# Reading an interface residue by residue: a minibinder on a helical chemotaxis protein

A single phenylalanine, the only one in the target, lies in the middle of this binding site, surrounded mostly by small and medium nonpolar side chains. The target is a chemotaxis protein from an Actinomycetes bacterium, and the sequence shown may be one domain of it. The binder is a 67-residue minibinder with two helices. Structures and outcomes alike come from structure prediction; none has been measured.

Target sequence: MTSDPTPQAADAQRLERETSSLVEEFARLTTDLAEGITAANGSAEGEPGERVESVLSAMEALADRLGAAALEADALVASRMRPLGGEIHG

Starting design: DEDEDEDEDEDEEEELKRLGKIFKKNSKFFKSIIRRLKTAFDNGNLEEVLELAEEVEEEIKENILSQ

Folding the sequences together gives this model.
């Protein structure tokens, strides 16, 4: 049987939605990357090469945000999901 | 808390632990792939960039989005 959701559970669900959105955007960027390479037809000339580089930069930024979300999830587990005397420890 | 019979912090703690492990794994995976993609792009190996991008897309669909 379940009990009422806690504020900590709501935070976890928010993080899950945010990271799922980031992963979906990452997948979309991989599609954009493949399309850019295909459009370049094996050539990294000017605009196609710049487009590919721009997509790679955006993908890196998303990966960094995923890492930040992972750290926040760890903090939720370590400090808030264990509020047993949690008001005491922290 | 632990004395109660109902679904309590244990279930939510386990869910958060699962999510955290998934997020860490995904972040490391994406960062590793990005490094490989950038290296291939810097070398002018656009065929490898395309292959890696498709591999990542499959991994995301099969293993990450299903979590």
């Amino acid at each position: 049987m379940t009990s009422d959701p806690t504020p900590q559970a709501a935070d976890a669900q928010r993080l899950e939605r945010e990271t799922s959105s980031l992963v979906e955007e990452f997948a979309r960027l991989t599609t954009d990357l493949a399309e850019g390479i295909t459009a370049a037809n094996g050539s990294a000339e000017g605009e196609p090469g710049e487009r590919v580089e721009s997509v790679l930069s955006a993908m890196e930024a998303l990966a960094d945000r995923l890492g930040a979300a992972a750290l926040e999830a760890d903090a939720l587990v370590a400090s808030r999901m264990r509020p047993l005397g949690g008001e005491i420890h922290g | 808390d632990e004395d109660e019979d109902e679904d309590e912090d244990e279930d939510e703690e386990e869910e958060l632990k699962r999510l955290g492990k998934i997020f860490k794994k995904n972040s490391k995976f994406f960062k590793s792939i990005i490094r490989r993609l950038k290296t291939a792009f810097d070398n002018g190996n656009l065929e490898e960039v395309l292959e890696l991008a498709e591999e990542v897309e499959e991994e995301i669909k099969e293993n990450i989005l299903s979590q």

The phenylalanine is F26 of the target. In the starting model, binder residues F30 and I34 on helix 1, and V56 and I60 on helix 2, pack against it. To one side the target offers A12, L15, L66, A70, L76 and V77; to the other, T30, L33, A34, I37 and L56. Acidic target residues E16, E53, E60, D64 and D74 fringe this nonpolar strip, with the basic R80 near one end.

Each variant below is compared with the reference, meaning the best design so far. A substitution joins the reference only when the variant is predicted to improve on it.

## A53L

A53 sits on binder helix 2, where its small side chain meets only L33 of the target. The substitution puts leucine there.

What A53L produces, where the target is concerned, is tighter predicted binding. L53 reaches T30 and A34 as well as L33. The likely reason is size: a larger nonpolar side chain covers more of a nonpolar patch. A53L enters the reference.

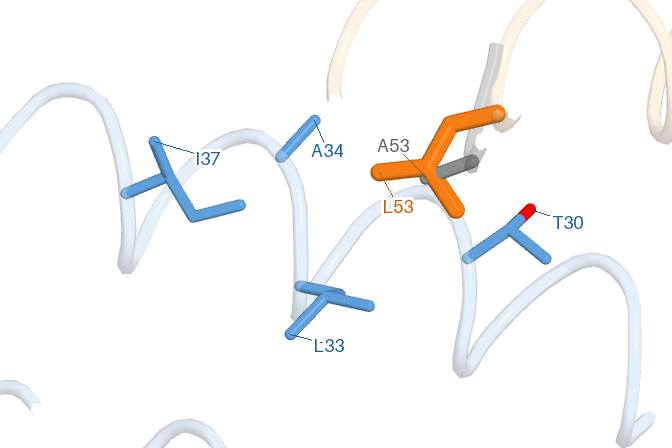
Close-up of A53L, old side chain gray and new one orange, with target residues T30, L33, A34 and I37 in blue. In every panel, a dashed line is a polar contact in that particular model; the description keeps to bonds found in a majority of the models.

## E12T with F23A

Both substitutions are on binder helix 1. E12 lies loosely near target residues T6, Q8, A9 and R80, while F23 packs on L15, T19, A69 and A70.

Taken together, E12T and F23A give a clear predicted call: the pair enhances binding. T12 now packs on Q8, and the much smaller A23 rests on L66 and A70. Nearby, binder D9 gains a salt bridge with target R80. Removing a bulky ring may let the helices fit better, but the pair cannot be separated here. Both changes are carried forward.

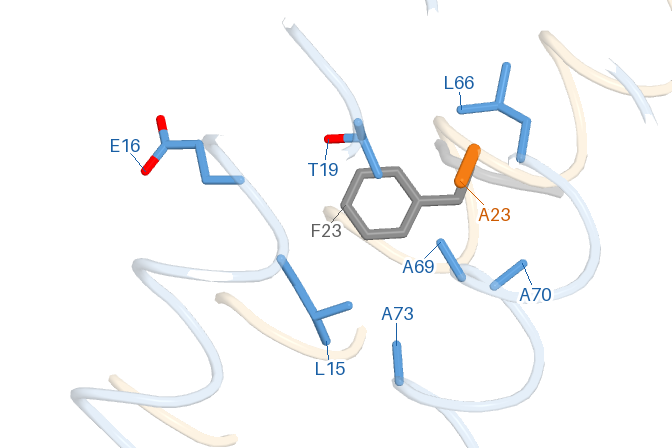
Close-up of F23A, with target residues L15, E16, T19, L66, A69, A70 and A73.

## K38R with F41I

K38, on binder helix 1, forms a salt bridge with target E60. F41, near the end of the same helix, packs on L33, I37, V52 and L56.

The predicted grip of the K38R and F41I variant on the target neither tightens nor loosens. R38 bridges to both E53 and E60 and packs on L56, whereas I41 keeps only slight contact with V52 and L56. Gains at one position may offset losses at the other. The reference is unchanged.

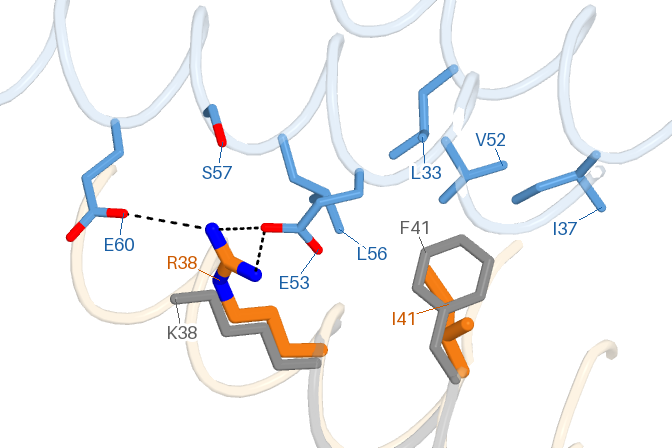
Close-up of K38R and F41I, with target residues L33, I37, V52, E53, L56, S57 and E60.

## K38R

Here the lysine-to-arginine substitution is made alone, starting again from K38 and its salt bridge with target E60.

The sequence containing K38R is predicted to bind the target with unchanged tightness. R38 again pairs with E53 and E60 and packs on L56. Since both side chains carry a positive charge, the exchange probably preserves what matters most. K38 stays in the reference.

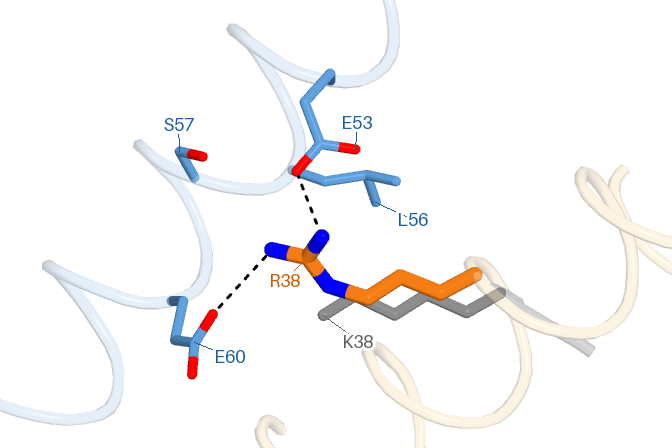
Close-up of K38R, with target residues E53, L56, S57 and E60.

## L46I

L46 begins the contacts of binder helix 2, packing on target I37. Isoleucine has the same nonpolar character but a different shape.

Under the L46I variant, interaction with the target is predicted to be unaffected. I46 only grazes I37, which suggests that this contact contributes little. The reference keeps L46.

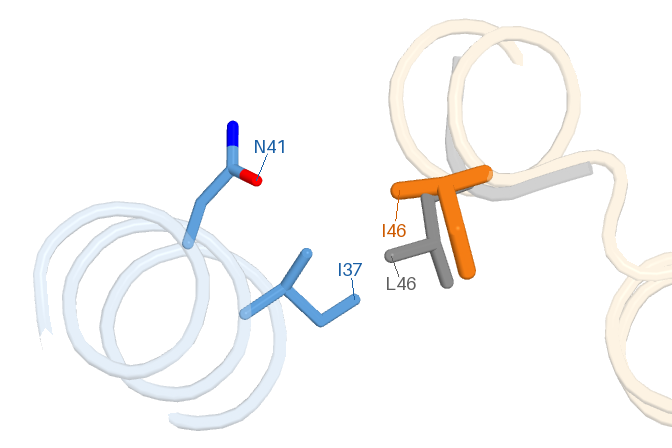
Close-up of L46I, with target residues I37 and N41.

## L50E

L50, one turn further along binder helix 2, packs on target residues A34 and I37. The substitution replaces a nonpolar side chain with a negatively charged one.

What L50E produces, where the target is concerned, is unaltered predicted binding. E50 sits loosely by I37 and N41, and the hydrogen bond between binder E57 and target T31 disappears. The charge may be tolerated because it can remain in contact with water. L50 is retained.

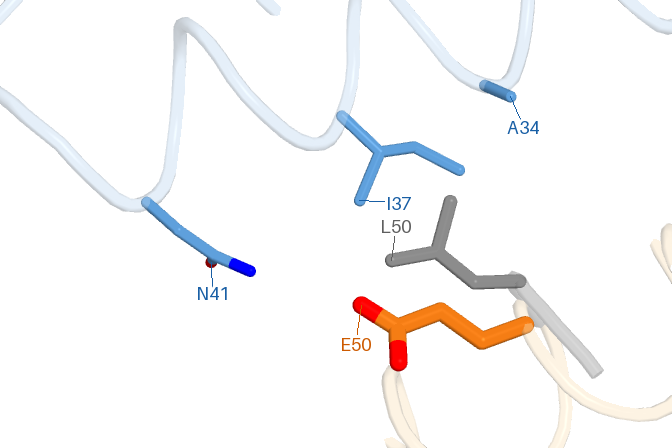
Close-up of L50E, with target residues A34, I37 and N41.

## L16Y

L16, on binder helix 1, packs on target residues A12, L76 and V77. Tyrosine brings a larger, aromatic side chain with a polar hydroxyl.

For L16Y, the predicted call is that it reduces binding. Yet Y16 keeps all three contacts, adds Q8 and D11, and hydrogen-bonds to the backbone of Q8. The contacts therefore do not explain the drop; the added bulk may fit poorly. The reference keeps L16.

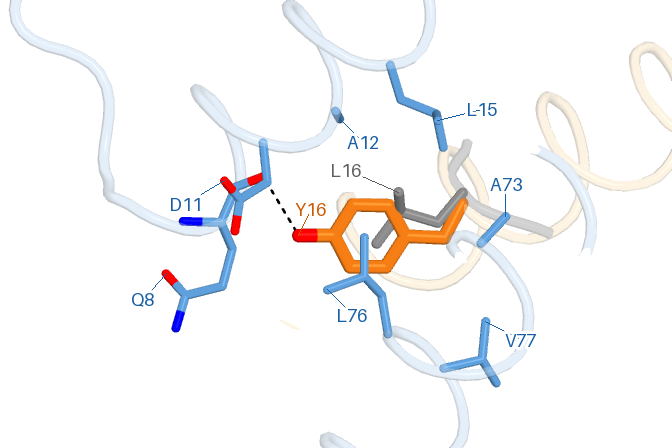
Close-up of L16Y, with target residues Q8, D11, A12, L15, A73, L76 and V77.

## L19Y

L19 lies one turn along from L16 on the binder and packs on target residues A12 and E16.

The predicted grip of the L19Y variant on the target loosens. Y19 touches the same two residues, so its direct contacts offer no explanation. A bulkier, more polar side chain may simply suit this position less well. L19 stays.

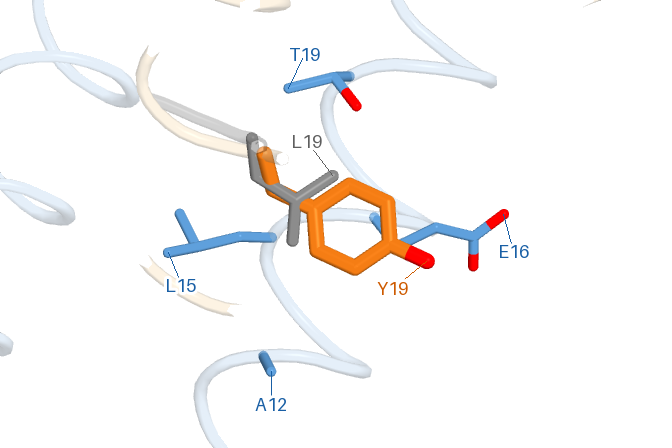
Close-up of L19Y, with target residues A12, L15, E16 and T19.

## S27A with K38R and N63I

S27, on binder helix 1, hydrogen-bonds to the backbone of target A63 and packs on L66. K38 has its salt bridge with E60. N63, late in binder helix 2, has no steady target contact.

The sequence containing S27A, K38R and N63I is predicted to bind the target more tightly. A27 keeps L66 but gives up the hydrogen bond, R38 pairs with E53 and E60, and I63 packs on V23. K38R alone made no difference, so the gain probably involves S27A, N63I or the combination; the new nonpolar contact at V23 is one plausible source. All three join the reference.

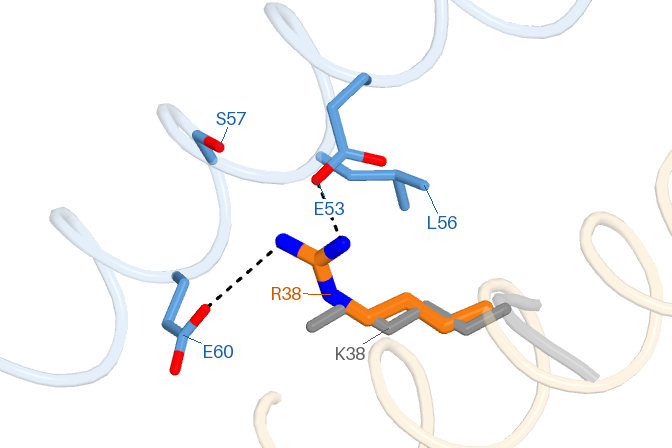
Close-up of K38R, with target residues E53, L56, S57 and E60.

## L16F

Position 16 of the binder is changed again, this time to an aromatic side chain without a hydroxyl. In the current reference, L16 packs on target A12 and L76.

Under the L16F variant, interaction with the target is predicted to be disfavoured. F16 touches far more of the target, including Q8, D11, L15, V77 and R80. As with tyrosine, broader contact does not bring a better result, and the size of the ring is a possible cause. L16 remains.

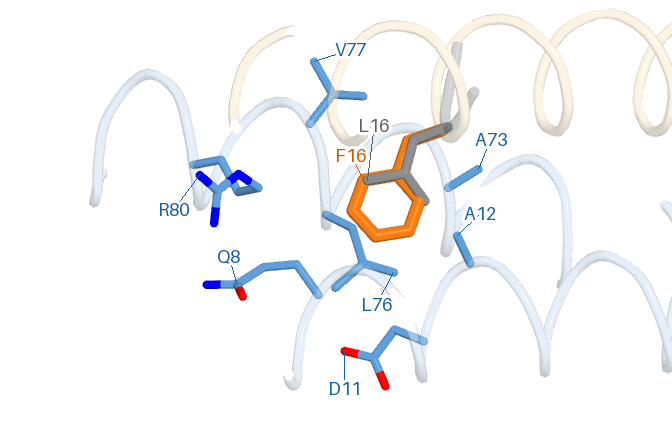
Close-up of L16F, with target residues Q8, D11, A12, A73, L76, V77 and R80.

## E10Y with A23L and I64R

E10, near the start of the binder, only skims target R80. A23 packs on L66 and A70, and I64, near the end of helix 2, packs on V23 and E24.

What E10Y, A23L and I64R produce, where the target is concerned, is weaker predicted binding. Y10 has no steady contact, L23 shifts toward T19, A69 and A70, and R64 exchanges its V23 contact for a salt bridge with E24. Binder K31 also loses its salt bridge with D64, which may contribute. The three effects cannot be divided, and none is kept.

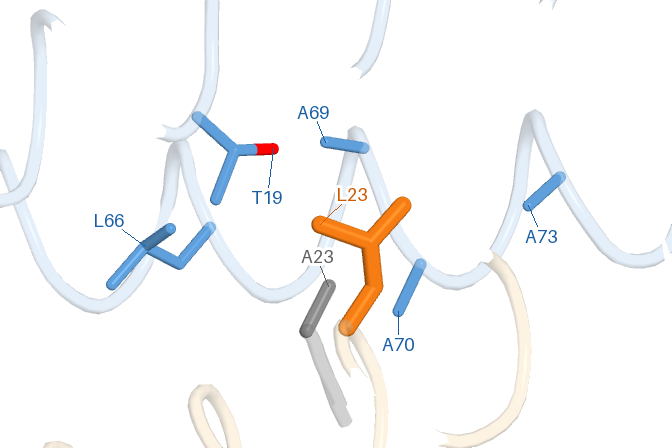
Close-up of A23L, with target residues T19, L66, A69, A70 and A73.

## A23I

This variant changes A23 alone, again starting from its contacts with target L66 and A70.

For A23I, the predicted call is that it reduces binding. I23 retains both contacts and adds T19 and A69, but binder F30 loses V23. The larger side chain may disturb the fit around it. The reference keeps A23.

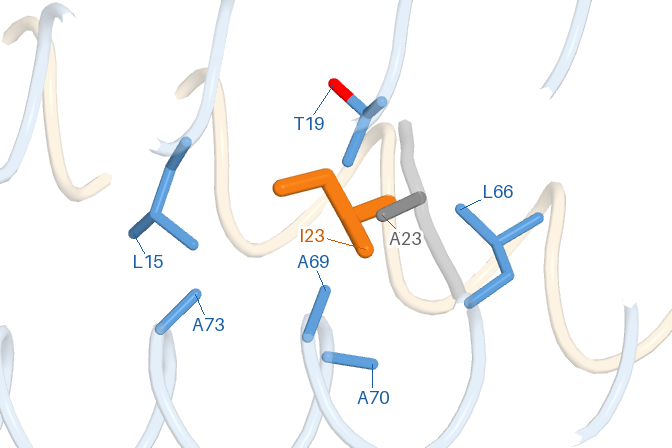
Close-up of A23I, with target residues L15, T19, L66, A69, A70 and A73.

## L19Y with R38L and L53I

L19 packs on target A12 and E16. R38 forms salt bridges with E53 and E60 and packs on L56. L53 packs on T30, L33 and A34.

The predicted grip of the variant carrying L19Y, R38L and L53I loosens greatly. Y19 keeps only E16, L38 keeps L56 without the salt bridges, and I53 loses T30. Lost charge pairing may add to the cost already seen for L19Y alone, though the shares remain unknown. All three substitutions are dropped.

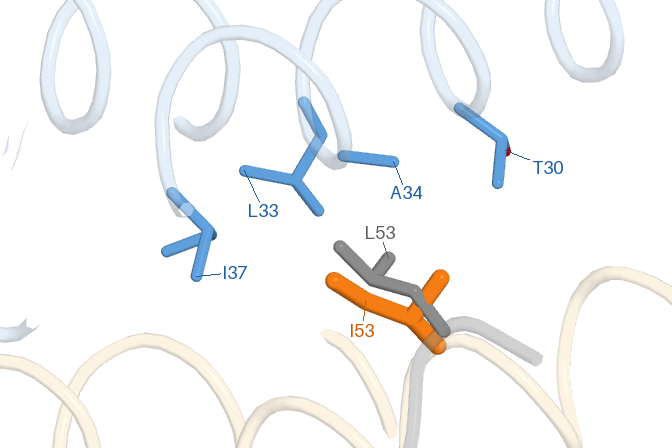
Close-up of L53I, with target residues T30, L33, A34 and I37.

## E10W with R38M and I60M

E10 skims target R80, R38 pairs with E53 and E60, and I60 packs on F26 and A27 at the centre of the site.

The sequence containing E10W, R38M and I60M is predicted to bind the target with unchanged tightness. W10 still only skims R80. M38 keeps L56 but not the salt bridges, while M60 adds V23 to its contacts. Lost charge pairing and added nonpolar contact may balance. The reference stands.

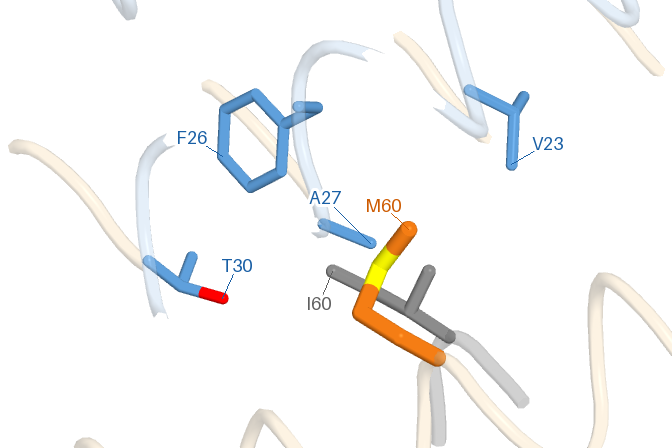
Close-up of I60M, with target residues V23, F26, A27 and T30.

## A23Q with Q67E

A23 packs on target L66 and A70, and Q67, at the binder's final position, lies loosely by S20.

Under the variant with A23Q and Q67E, interaction with the target is predicted to be strongly disfavoured. Q23 hydrogen-bonds to T19 and to the backbone of L15, but loses L66; E67 remains loosely by S20. A larger, polar side chain may suit the mostly nonpolar surroundings of position 23 poorly, though the pair was not separated. Neither change is kept.

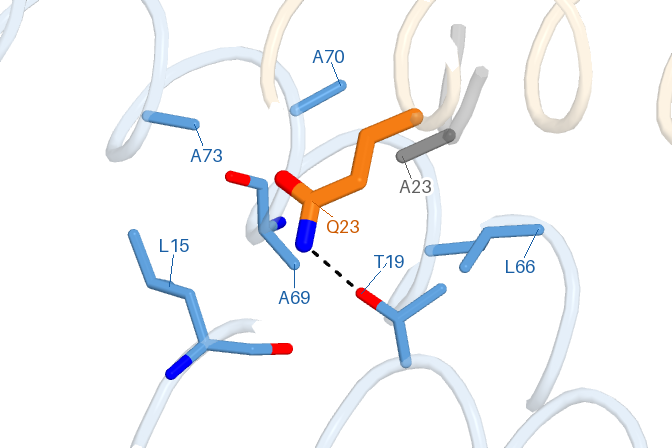
Close-up of A23Q, with target residues L15, T19, L66, A69, A70 and A73.

## L37S

L37, on binder helix 1, packs on target L56. Serine is smaller and polar.

What L37S produces, where the target is concerned, is weaker predicted binding. S37 hardly reaches L56, so lost nonpolar contact is the likely reason. L37 stays.

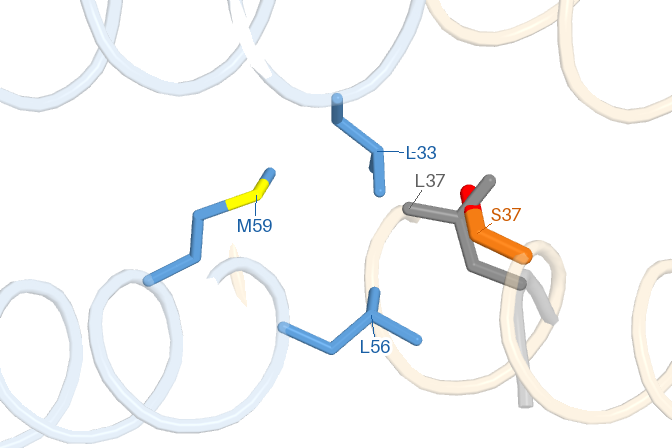
Close-up of L37S, with target residues L33, L56 and M59.

## V49M

V49, on binder helix 2, packs on target I37. Methionine is also nonpolar, but longer.

For V49M, the predicted call is that it enhances binding. M49 still packs on I37. Elsewhere, binder L37 gains L33, R38 gains a hydrogen bond to S57, and Q67 packs on V23, while E13 loses R80 and E57 loses T31. The direct contact alone does not explain the gain; the longer side chain may help its neighbours settle. V49M joins the reference.

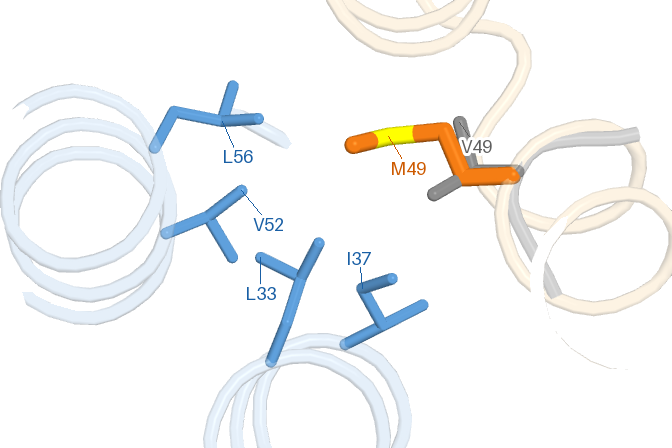
Close-up of V49M, with target residues L33, I37, V52 and L56.

## The final design

The last reference is the best design overall, and is predicted to bind far better than the start. It carries E12T, F23A, S27A, K38R, V49M, A53L and N63I.

Final design: DEDEDEDEDEDTEEELKRLGKIAKKNAKFFKSIIRRLRTAFDNGNLEEMLELLEEVEEEIKEIILSQ

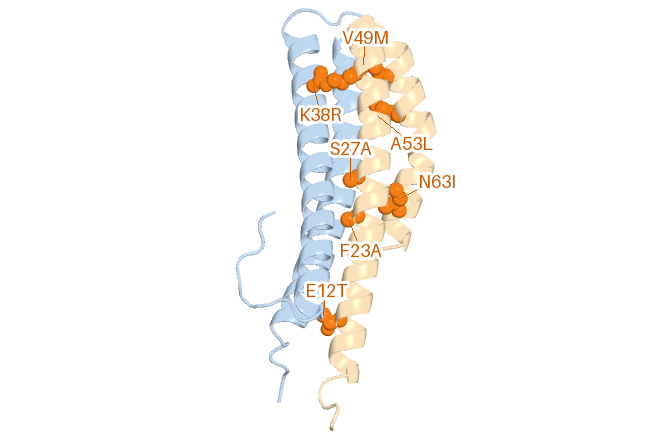
The whole final complex, with the target pale blue, the binder pale orange, and the side chains that differ from the start shown as orange spheres.

## What this target wants from a binder

The predictions favor a nonpolar strip along both binder helices, with each side chain sized to its place. On helix 1, leucine is favored at 16, where both aromatic replacements fared worse, and at 19, where tyrosine did. Leucine also suits 37, facing L56; serine there is predicted to cost binding.

Position 23 favors alanine. Isoleucine alone was worse, and leucine and glutamine were worse in combinations. The original phenylalanine was replaced to advantage, but only alongside E12T. Here, as at 16, touching more of the target is no guarantee of a better prediction.

On helix 2, leucine at 53 is favored over alanine, against T30, L33 and A34, and methionine at 49 over valine, near I37. Isoleucine at 63, against V23, belongs to a favorable trio whose credit remains shared. Positions 46 and 50 look more forgiving, since L46I and L50E changed little.

At 38, a positive charge suits target residues E53 and E60, and lysine and arginine appear interchangeable. The charge is not proven essential, because methionine was tolerated in a combination. The main things to avoid are bulk at 23, aromatic rings at 16, tyrosine at 19, and a small polar residue at 37.